# Designing a nanobody against a DUF2922 protein

The target is a DUF2922 domain-containing protein from Lachnospiraceae, possibly a single domain of it.

Target sequence: MEITKRSLVLVFGTPAGKEETITISNPGESLEGTQIKAVMDTVLATGAVGEKSAVDSIVGAKYVIQQVDEVNLEQA

Starting nanobody sequence: QVQLQESGGGLVQSGGSLRLSCAASRNLDEYISMGWYRQAPGNQRELVASIWNNGRTYYVDSVKGRFTISRDIAENTVYLQMNSLNPEDTAVYYCKGGIIEHGPVEDYWGKGTQVTVSS

Predicted complex (target, then binder):
């Protein structure tokens, strides 16, 4: 059993009531919720989204994990 | 180890074009954002353009319409296409990448590449 992909998904709200996401591959293994919140606060503060409908709120954050579990076809 | 290496700088006449490249040692999908900054003599380092992991871009007003930031995930490279250059664009240009590895965003910088625009 092996984790093959681990992603951190940051979810923001827009003024139009839609959601916008940023997905980071291979995030740090020991991130705490407060550290992730600080990153999301930075995104809000900088207006780093270069569009007129920039994000204006935090919805949440989640990890998306892909795992492969190999089946042994040669059981004794 | 996170390493960023700029290339493509040089001397160009006013009205000319250059394309800067930033080769990243980590997959571009691992960076929350990447950007180009510049520093002219006697000035503070300033943001020029940025591109976020979801493809969104930002430009400062002085370069809008002339500069384009882009990335090629397969080549692991971020580009800055600079058109209609003028002498005020003369600066050392730095690539920056943000990674969330051990805490808040950790910023990594390239060594810079000189762009000189003559009149």
């Amino acid at each position: 059993m092996e984790i093959t992909k681990r992603s951190l998904v940051l979810v923001f709200g827009t003024p139009a009531g839609k959601e916008e996401t940023i997905t980071i591959s291979n995030p740090g293994e020991s991130l705490e919720g407060t550290q992730i919140k600080a990153v999301m606060d930075t995104v809000l503060a900088t207006g780093a989204v270069g569009e007129k409908s920039a994000v204006d709120s935090i919805v949440g954050a989640k990890y998306v994990i892909q795992q492969v579990d190999e089946v042994n076809l040669e059981q004794a | 180890q996170v390493q960023l290496q700029e290339s493509g700088g040089g001397l160009v006449q006013s009205g000319g074009s250059l394309r800067l490249s930033c080769a990243a040692s980590r997959n571009l999908d691992e960076y929350i954002s990447m950007g180009w900054y510049r520093q002219a003599p006697g000035n503070q380092r300033e943001l020029v353009a940025s591109i976020w992991n979801n493809g969104r871009t930002y430009y400062v007003d002085s370069v809008k319409g002339r500069f384009t930031i882009s990335r090629d995930i397969a080549e692991n490279t971020v580009y800055l296409q600079m058109n209609s250059l003028n002498p005020e664009d003369t600066a050392v240009y730095y690539c920056k990448g943000g990674i969330i590895e051990h805490g808040p965003v950790e910023d990594y910088w390239g060594k810079g590449t000189q762009v000189t625009v003559s009149s």

The site combines a strand (target Glu20 to Ser25), a helix face (Gln35 to Val43) and neighbouring loops, including Gly47 to Val55. Residues are numbered sequentially along each chain, without an antibody numbering scheme, and all mutations are in the binder. Every structure and change in binding here is computed rather than measured.

## The strand and the hydrophobic patch

Is N54G with I100E a gain-of-affinity pair?

Prediction: No, it reduces affinity. In the starting binder, Asn54 (CDR2) hydrogen-bonds to the backbone of target Thr21, while Ile100 (CDR3) rests against target Ile24, Leu31 and Val39. The variant cannot be placed reliably. Glycine removes the bonding side chain and glutamate brings charge to a greasy patch, so either could be responsible.

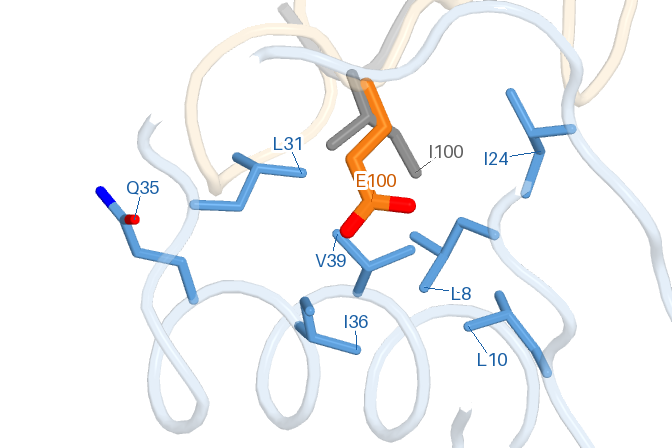
I100E overlaid on the earlier pose near target Ile24, Leu31 and Val39, with the old side chain gray, the new one orange and target residues blue. The close-ups each come from a single predicted structure, whose polar contacts are dashed; the description keeps to bonds found in a majority of the models.

Which binds more tightly, the D29Y/I100V variant or the starting design?

Prediction: The variant, which becomes the best design so far. Binder Tyr29 (CDR1) keeps aspartate's backbone hydrogen bond with target Ser25. Val100 still meets target Ile24 and Val39 but gives up Leu31 and a backbone bond to Gly28. Binder Asn53 replaces Trp52 against target Ile22. Valine preserves the hydrophobic match, though these contacts do not explain the gain or assign it to either mutation.

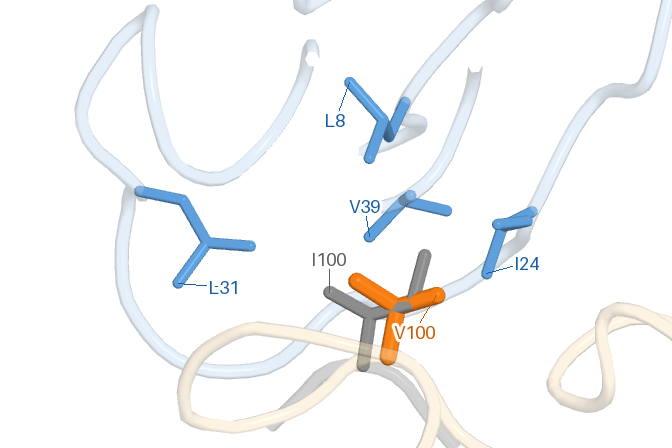
I100V beside target Ile24, Leu31 and Val39.

Where does Y29T with I32W belong: stronger binder, weaker binder or no change?

Prediction: Much weaker binder. Binder Tyr29 pairs with target Ser25 through its backbone, and Ile32 (CDR1) lies against target Ile24. No dependable arrangement emerges for the variant. Tryptophan may be too bulky here, but threonine could also contribute.

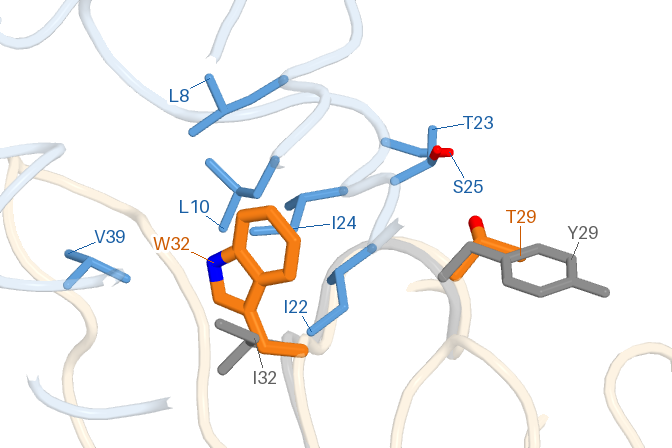
I32W and Y29T overlaid on the earlier pose near target Ile22, Ile24 and Ser25.

Does G98V weaken or strengthen association with the target?

Prediction: It weakens it. Binder Gly98 (CDR3) has no consistent target contact, and with valine the complex becomes uncertain. No lost contact explains this; a branched side chain may crowd the loop or restrict its shape.

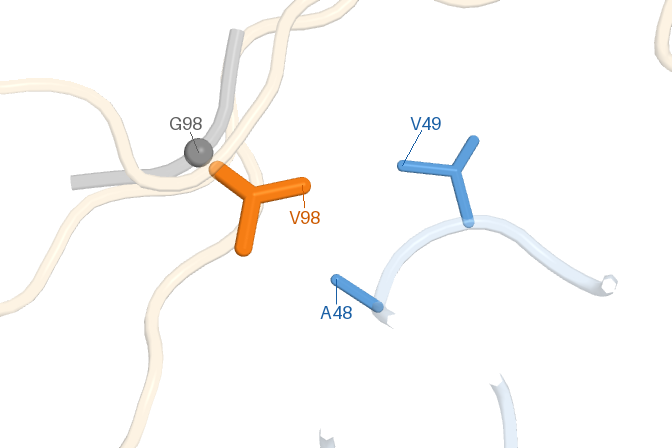
G98V near target Ala48 and Val49.

If N53L and V100T were the only differences from the best design so far, would binding stay the same?

Prediction: No, it would fall sharply. Binder Asn53 (CDR2) touches target Ile22 and hydrogen-bonds to the Thr23 backbone, while Val100 covers target Ile24 and Val39. The variant finds no convincing fit. Leucine's side chain cannot hydrogen-bond, and threonine puts a hydroxyl among hydrocarbons, so both are plausible causes.

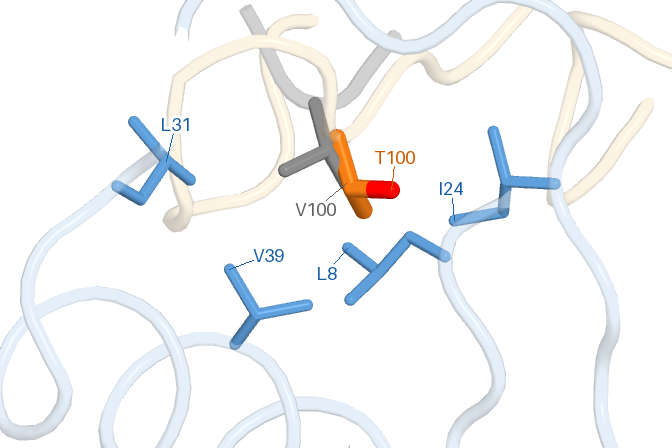
V100T overlaid on the earlier pose near target Ile24, Leu31 and Val39.

## CDR2 and its neighbours along the strand

Do Y29D and R56S together raise affinity?

Prediction: No, affinity is about unchanged, and neither is kept. Binder Asp29 retains the backbone bond with target Ser25 and also nestles against it. At CDR2 position 56, arginine's salt bridge to target Glu20 gives way to a serine hydrogen bond with the Gly50 backbone.

Binder Trp52 gains target Thr46 and Val49, and binder Tyr58 gains Ala48, while binder Asn53 loses Ile22 and Asn54 loses Thr21. The gains may offset the losses.

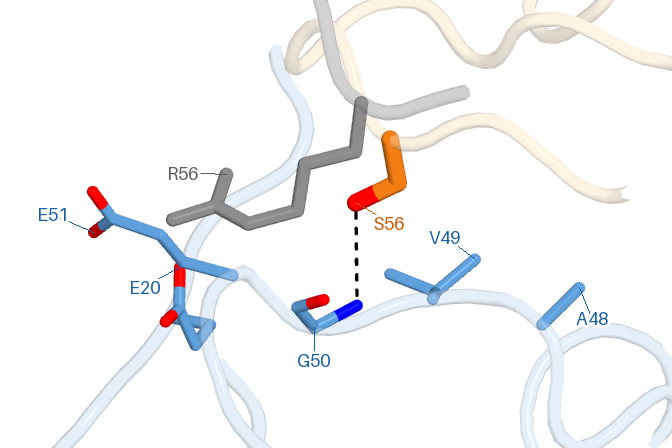
R56S near target Glu20, Val49 and Gly50.

Between the N53H/Y58D variant and the best design so far, which binds more tightly?

Prediction: The best design so far, by a wide margin. Binder Asn53 holds target Ile22 and the Thr23 backbone, whereas Tyr58 (CDR2) only grazes target Val49. The variant's placement is unreliable. Histidine may fit the strand poorly, or aspartate may be unwelcome near the target's acidic residues.

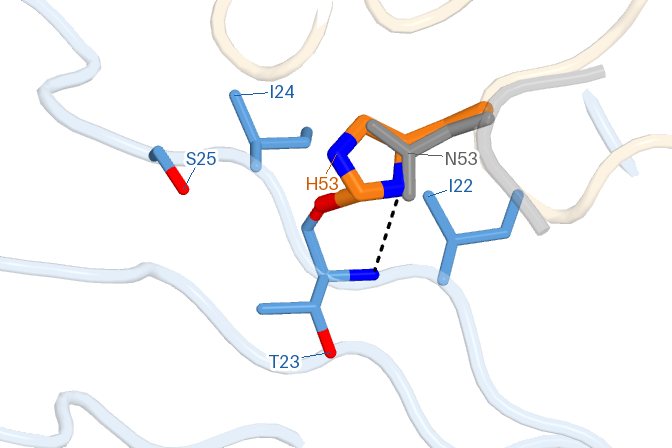
N53H beside target Ile22, Thr23 and Ile24.

Does E30Y with N54E make a stronger binder, a weaker one or no difference?

Prediction: A far weaker binder. Binder Glu30 (CDR1) lies against target Ser25 and Asn26, hydrogen-bonding to the latter, and Asn54 bonds to the target's Thr21 backbone. No trustworthy complex results. Tyrosine could disrupt the first polar contact, while Glu54 lacks asparagine's donor group and might repel target Glu20.

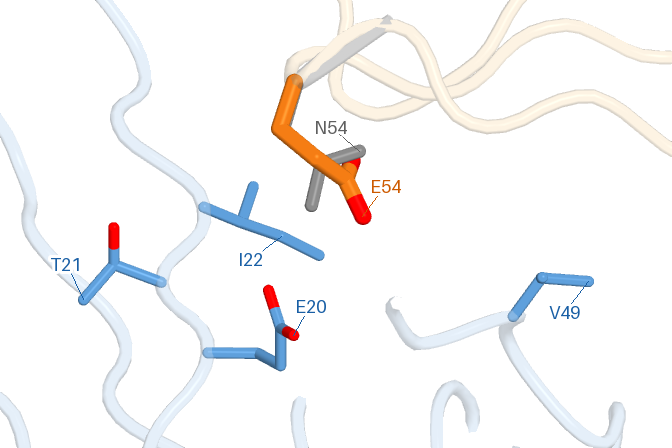
N54E overlaid on the earlier pose near target Glu20, Thr21 and Ile22.

## CDR1 and CDR3 around the rim

Does E30M with G103H strengthen or weaken the association?

Prediction: It weakens it. Methionine lacks the carboxylate that suits binder Glu30 to target Asn26. Binder Gly103 (CDR3) only brushes target Leu31, Gln35 and Val39, and histidine adds bulk there. The variant's position is unresolved, and either mutation could matter.

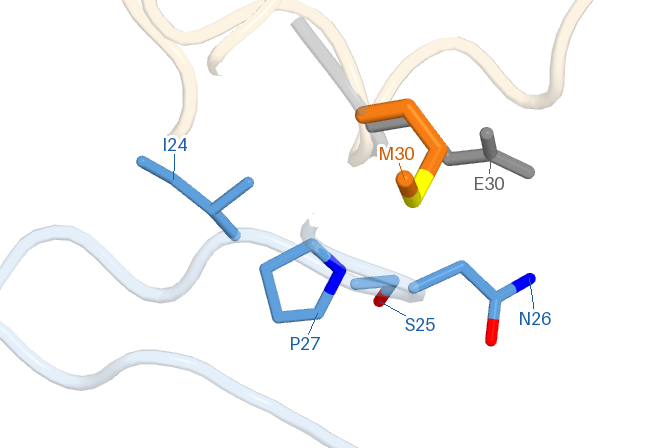
E30M overlaid on the earlier pose near target Ser25 and Asn26.

With only Y29S and G103Q changed, would binding remain the same?

Prediction: No, it would decrease greatly. Serine could in principle keep binder Tyr29's backbone bond to target Ser25, and Gly103 has only glancing contacts to lose. Yet the variant has no reliable docking position. The contacts leave this unexplained, though loop shape may be involved.

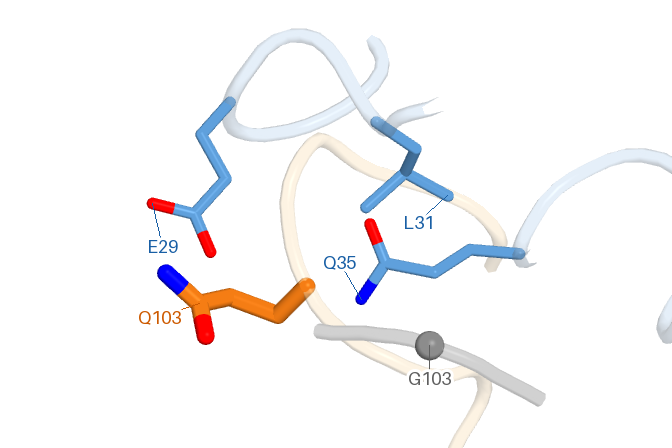
G103Q overlaid on the earlier pose near target Glu29, Leu31 and Gln35.

Is I32W with T57V a gain-of-affinity pair?

Prediction: No, it reduces affinity greatly. Binder Ile32 sits against target Ile24, while Thr57 (CDR2) makes no lasting contact. The variant cannot be positioned with confidence. Both designs containing Trp32 fare badly, which suggests crowding, although neither isolates it.

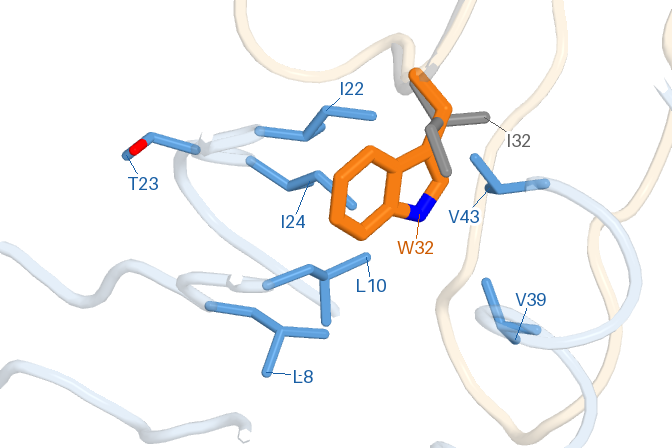
I32W overlaid on the earlier pose near target Ile22, Ile24 and Val39.

Which holds the target more tightly, the I99G variant or the best design so far?

Prediction: The best design so far, by a long way. Binder Ile99 (CDR3) does not consistently touch the target, yet glycine leaves the complex ill-defined. Isoleucine may support the loop that presents neighbouring Val100.

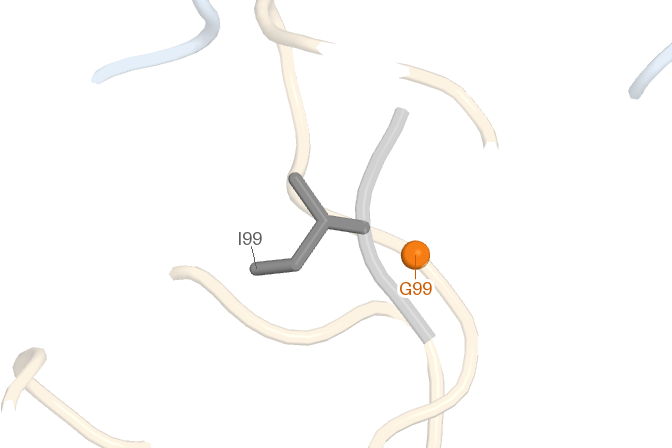
I99G overlaid on the earlier pose, with no target residue close enough to draw.

Which bin suits E30V with H102R: stronger, weaker or unchanged?

Prediction: Much weaker. Binder Glu30 hydrogen-bonds to target Asn26, which valine's side chain cannot do. His102 (CDR3) skims target Leu31 and Gln35, and arginine is longer and positively charged. No clear binding mode emerges, and the two effects cannot be separated.

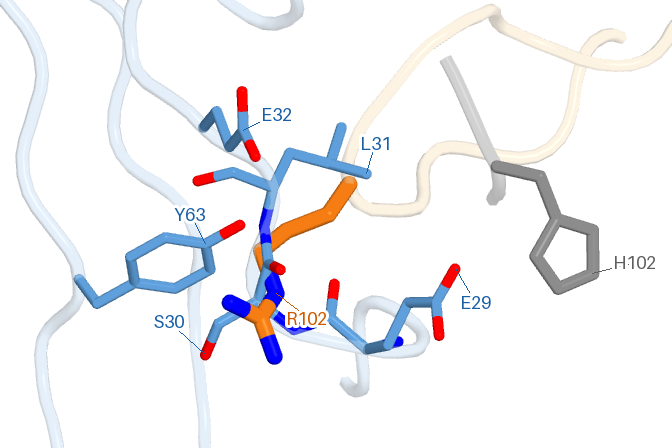
H102R overlaid on the earlier pose near target Glu29, Leu31 and Glu32.

Does E106V weaken or strengthen the association?

Prediction: It strengthens it, and this becomes the best design so far. Neither glutamate nor valine at this CDR3 position keeps in contact with the target. Elsewhere, binder Arg56 settles against target Glu20, and binder His102 gains a backbone hydrogen bond to target Gln35. The effect looks indirect, perhaps through loop shape or reduced negative charge near an acidic target.

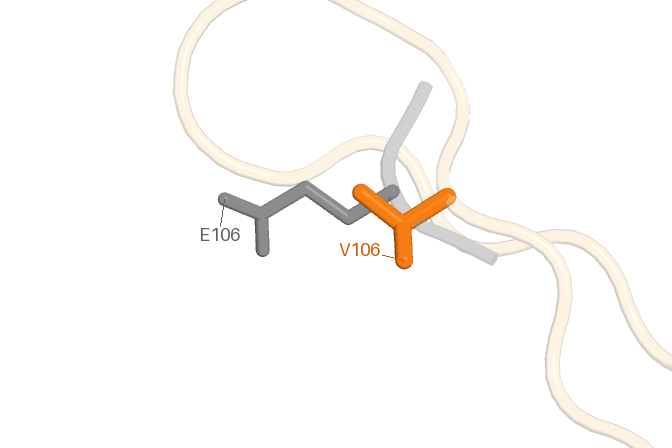
E106V, with no target residue close enough to draw.

If H102Y were the only difference from this design, would binding remain the same?

Prediction: No, it would decrease. Binder His102's backbone bond to target Gln35 disappears, and tyrosine merely brushes target Glu29 and Gln35. Binder Arg56 also loses its close fit against target Glu20, although binder Glu30 gains a hydrogen bond to target Asn26. The larger ring may displace the loop.

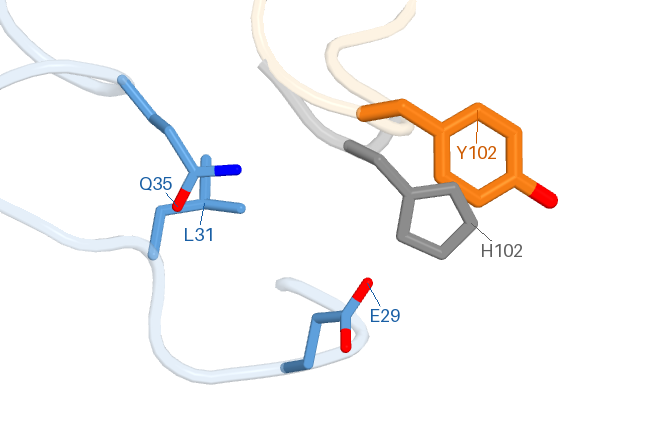
H102Y near target Glu29, Leu31 and Gln35.

## CDR1 beside the Ala48–Val49 loop

Do S33G and G103N together improve affinity?

Prediction: Yes, greatly, making this the best design so far. Binder Ser33 (CDR1) presses against target Val49, whereas glycine only skims Ala48 and Val49. Binder Asn103 loses glycine's faint contacts with target Leu31, Gln35 and Val39.

The gains lie elsewhere: binder Ile32 reaches target Ala48, binder Ser50 meets target Glu51, and binder Trp52 hydrogen-bonds to Glu51. Removing serine's side chain may let the target loop settle closer, but neither mutation is tested alone.

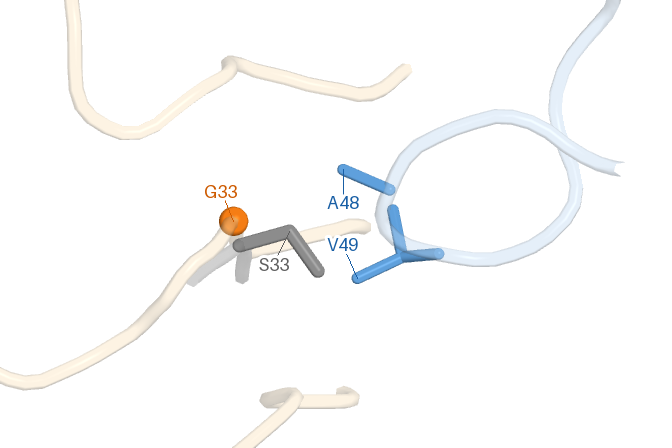
S33G beside target Ala48 and Val49.

Which binds more tightly, the I32V variant or the best design so far?

Prediction: The best design so far. Binder Ile32 spans target Ile22, Ile24 and Ala48, while the shorter valine reaches only Ala48. Binder Trp52 gains target Gly47 but loses Glu20, binder Ser50 loosens from Glu51, and binder Tyr58 loses Lys52. With tryptophan also faring poorly here, the site appears to favor isoleucine's size.

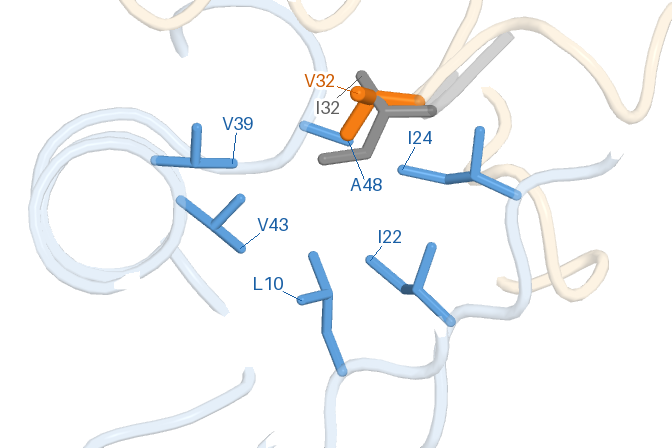
I32V near target Ile22, Ile24 and Ala48.

## The whole interface

The best design overall carries D29Y, S33G, I100V, G103N and E106V. It is predicted to bind far better than the start, with a confidently modelled interface.

Final sequence: QVQLQESGGGLVQSGGSLRLSCAASRNLYEYIGMGWYRQAPGNQRELVASIWNNGRTYYVDSVKGRFTISRDIAENTVYLQMNSLNPEDTAVYYCKGGIVEHNPVVDYWGKGTQVTVSS

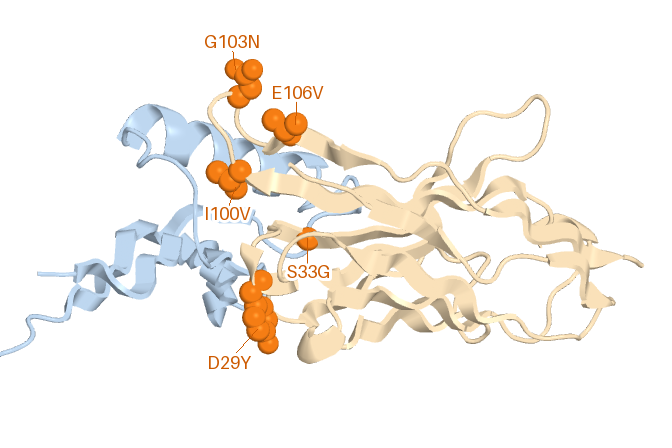
The final complex, with the target pale blue, the binder pale orange and side chains that differ from the start as orange spheres.

## What this target wants

The predictions favor medium-sized hydrophobic side chains at the centre: binder Ile32 against target Ile22, Ile24 and Ala48, and Val100 against Ile24 and Val39. Binder Pro104 extends this cover to target Ala38 and Val39. The large ring of binder Trp52 lies among target Ile22, Val43, Ala48, Ala54 and Val55 and hydrogen-bonds to Glu51.

Along the strand, they favor polar partners. Binder Asn53 and Asn54 bond to the target's Thr23 and Thr21 backbone, and Glu30 lies against target Asn26. Binder Arg56 pairs with target Glu20, though it may be replaceable, and position 29 holds target Ser25 through its backbone.

Around the rim, binder Tyr37 and Lys96 bond to the target's Val49 backbone, Ser50 to Glu51 and His102 to Glu29. Away from direct contact, the predictions favor Gly98, Ile99 and Val106 in the binder, along with Gly33 and Asn103 as a pair.

They disfavor valine at binder position 32 or 98, glycine at 99 and tyrosine at 102. On weaker evidence from paired mutations, they also argue against tryptophan at 32, polar or charged residues at 100, and replacing Glu30, Asn53 or Asn54.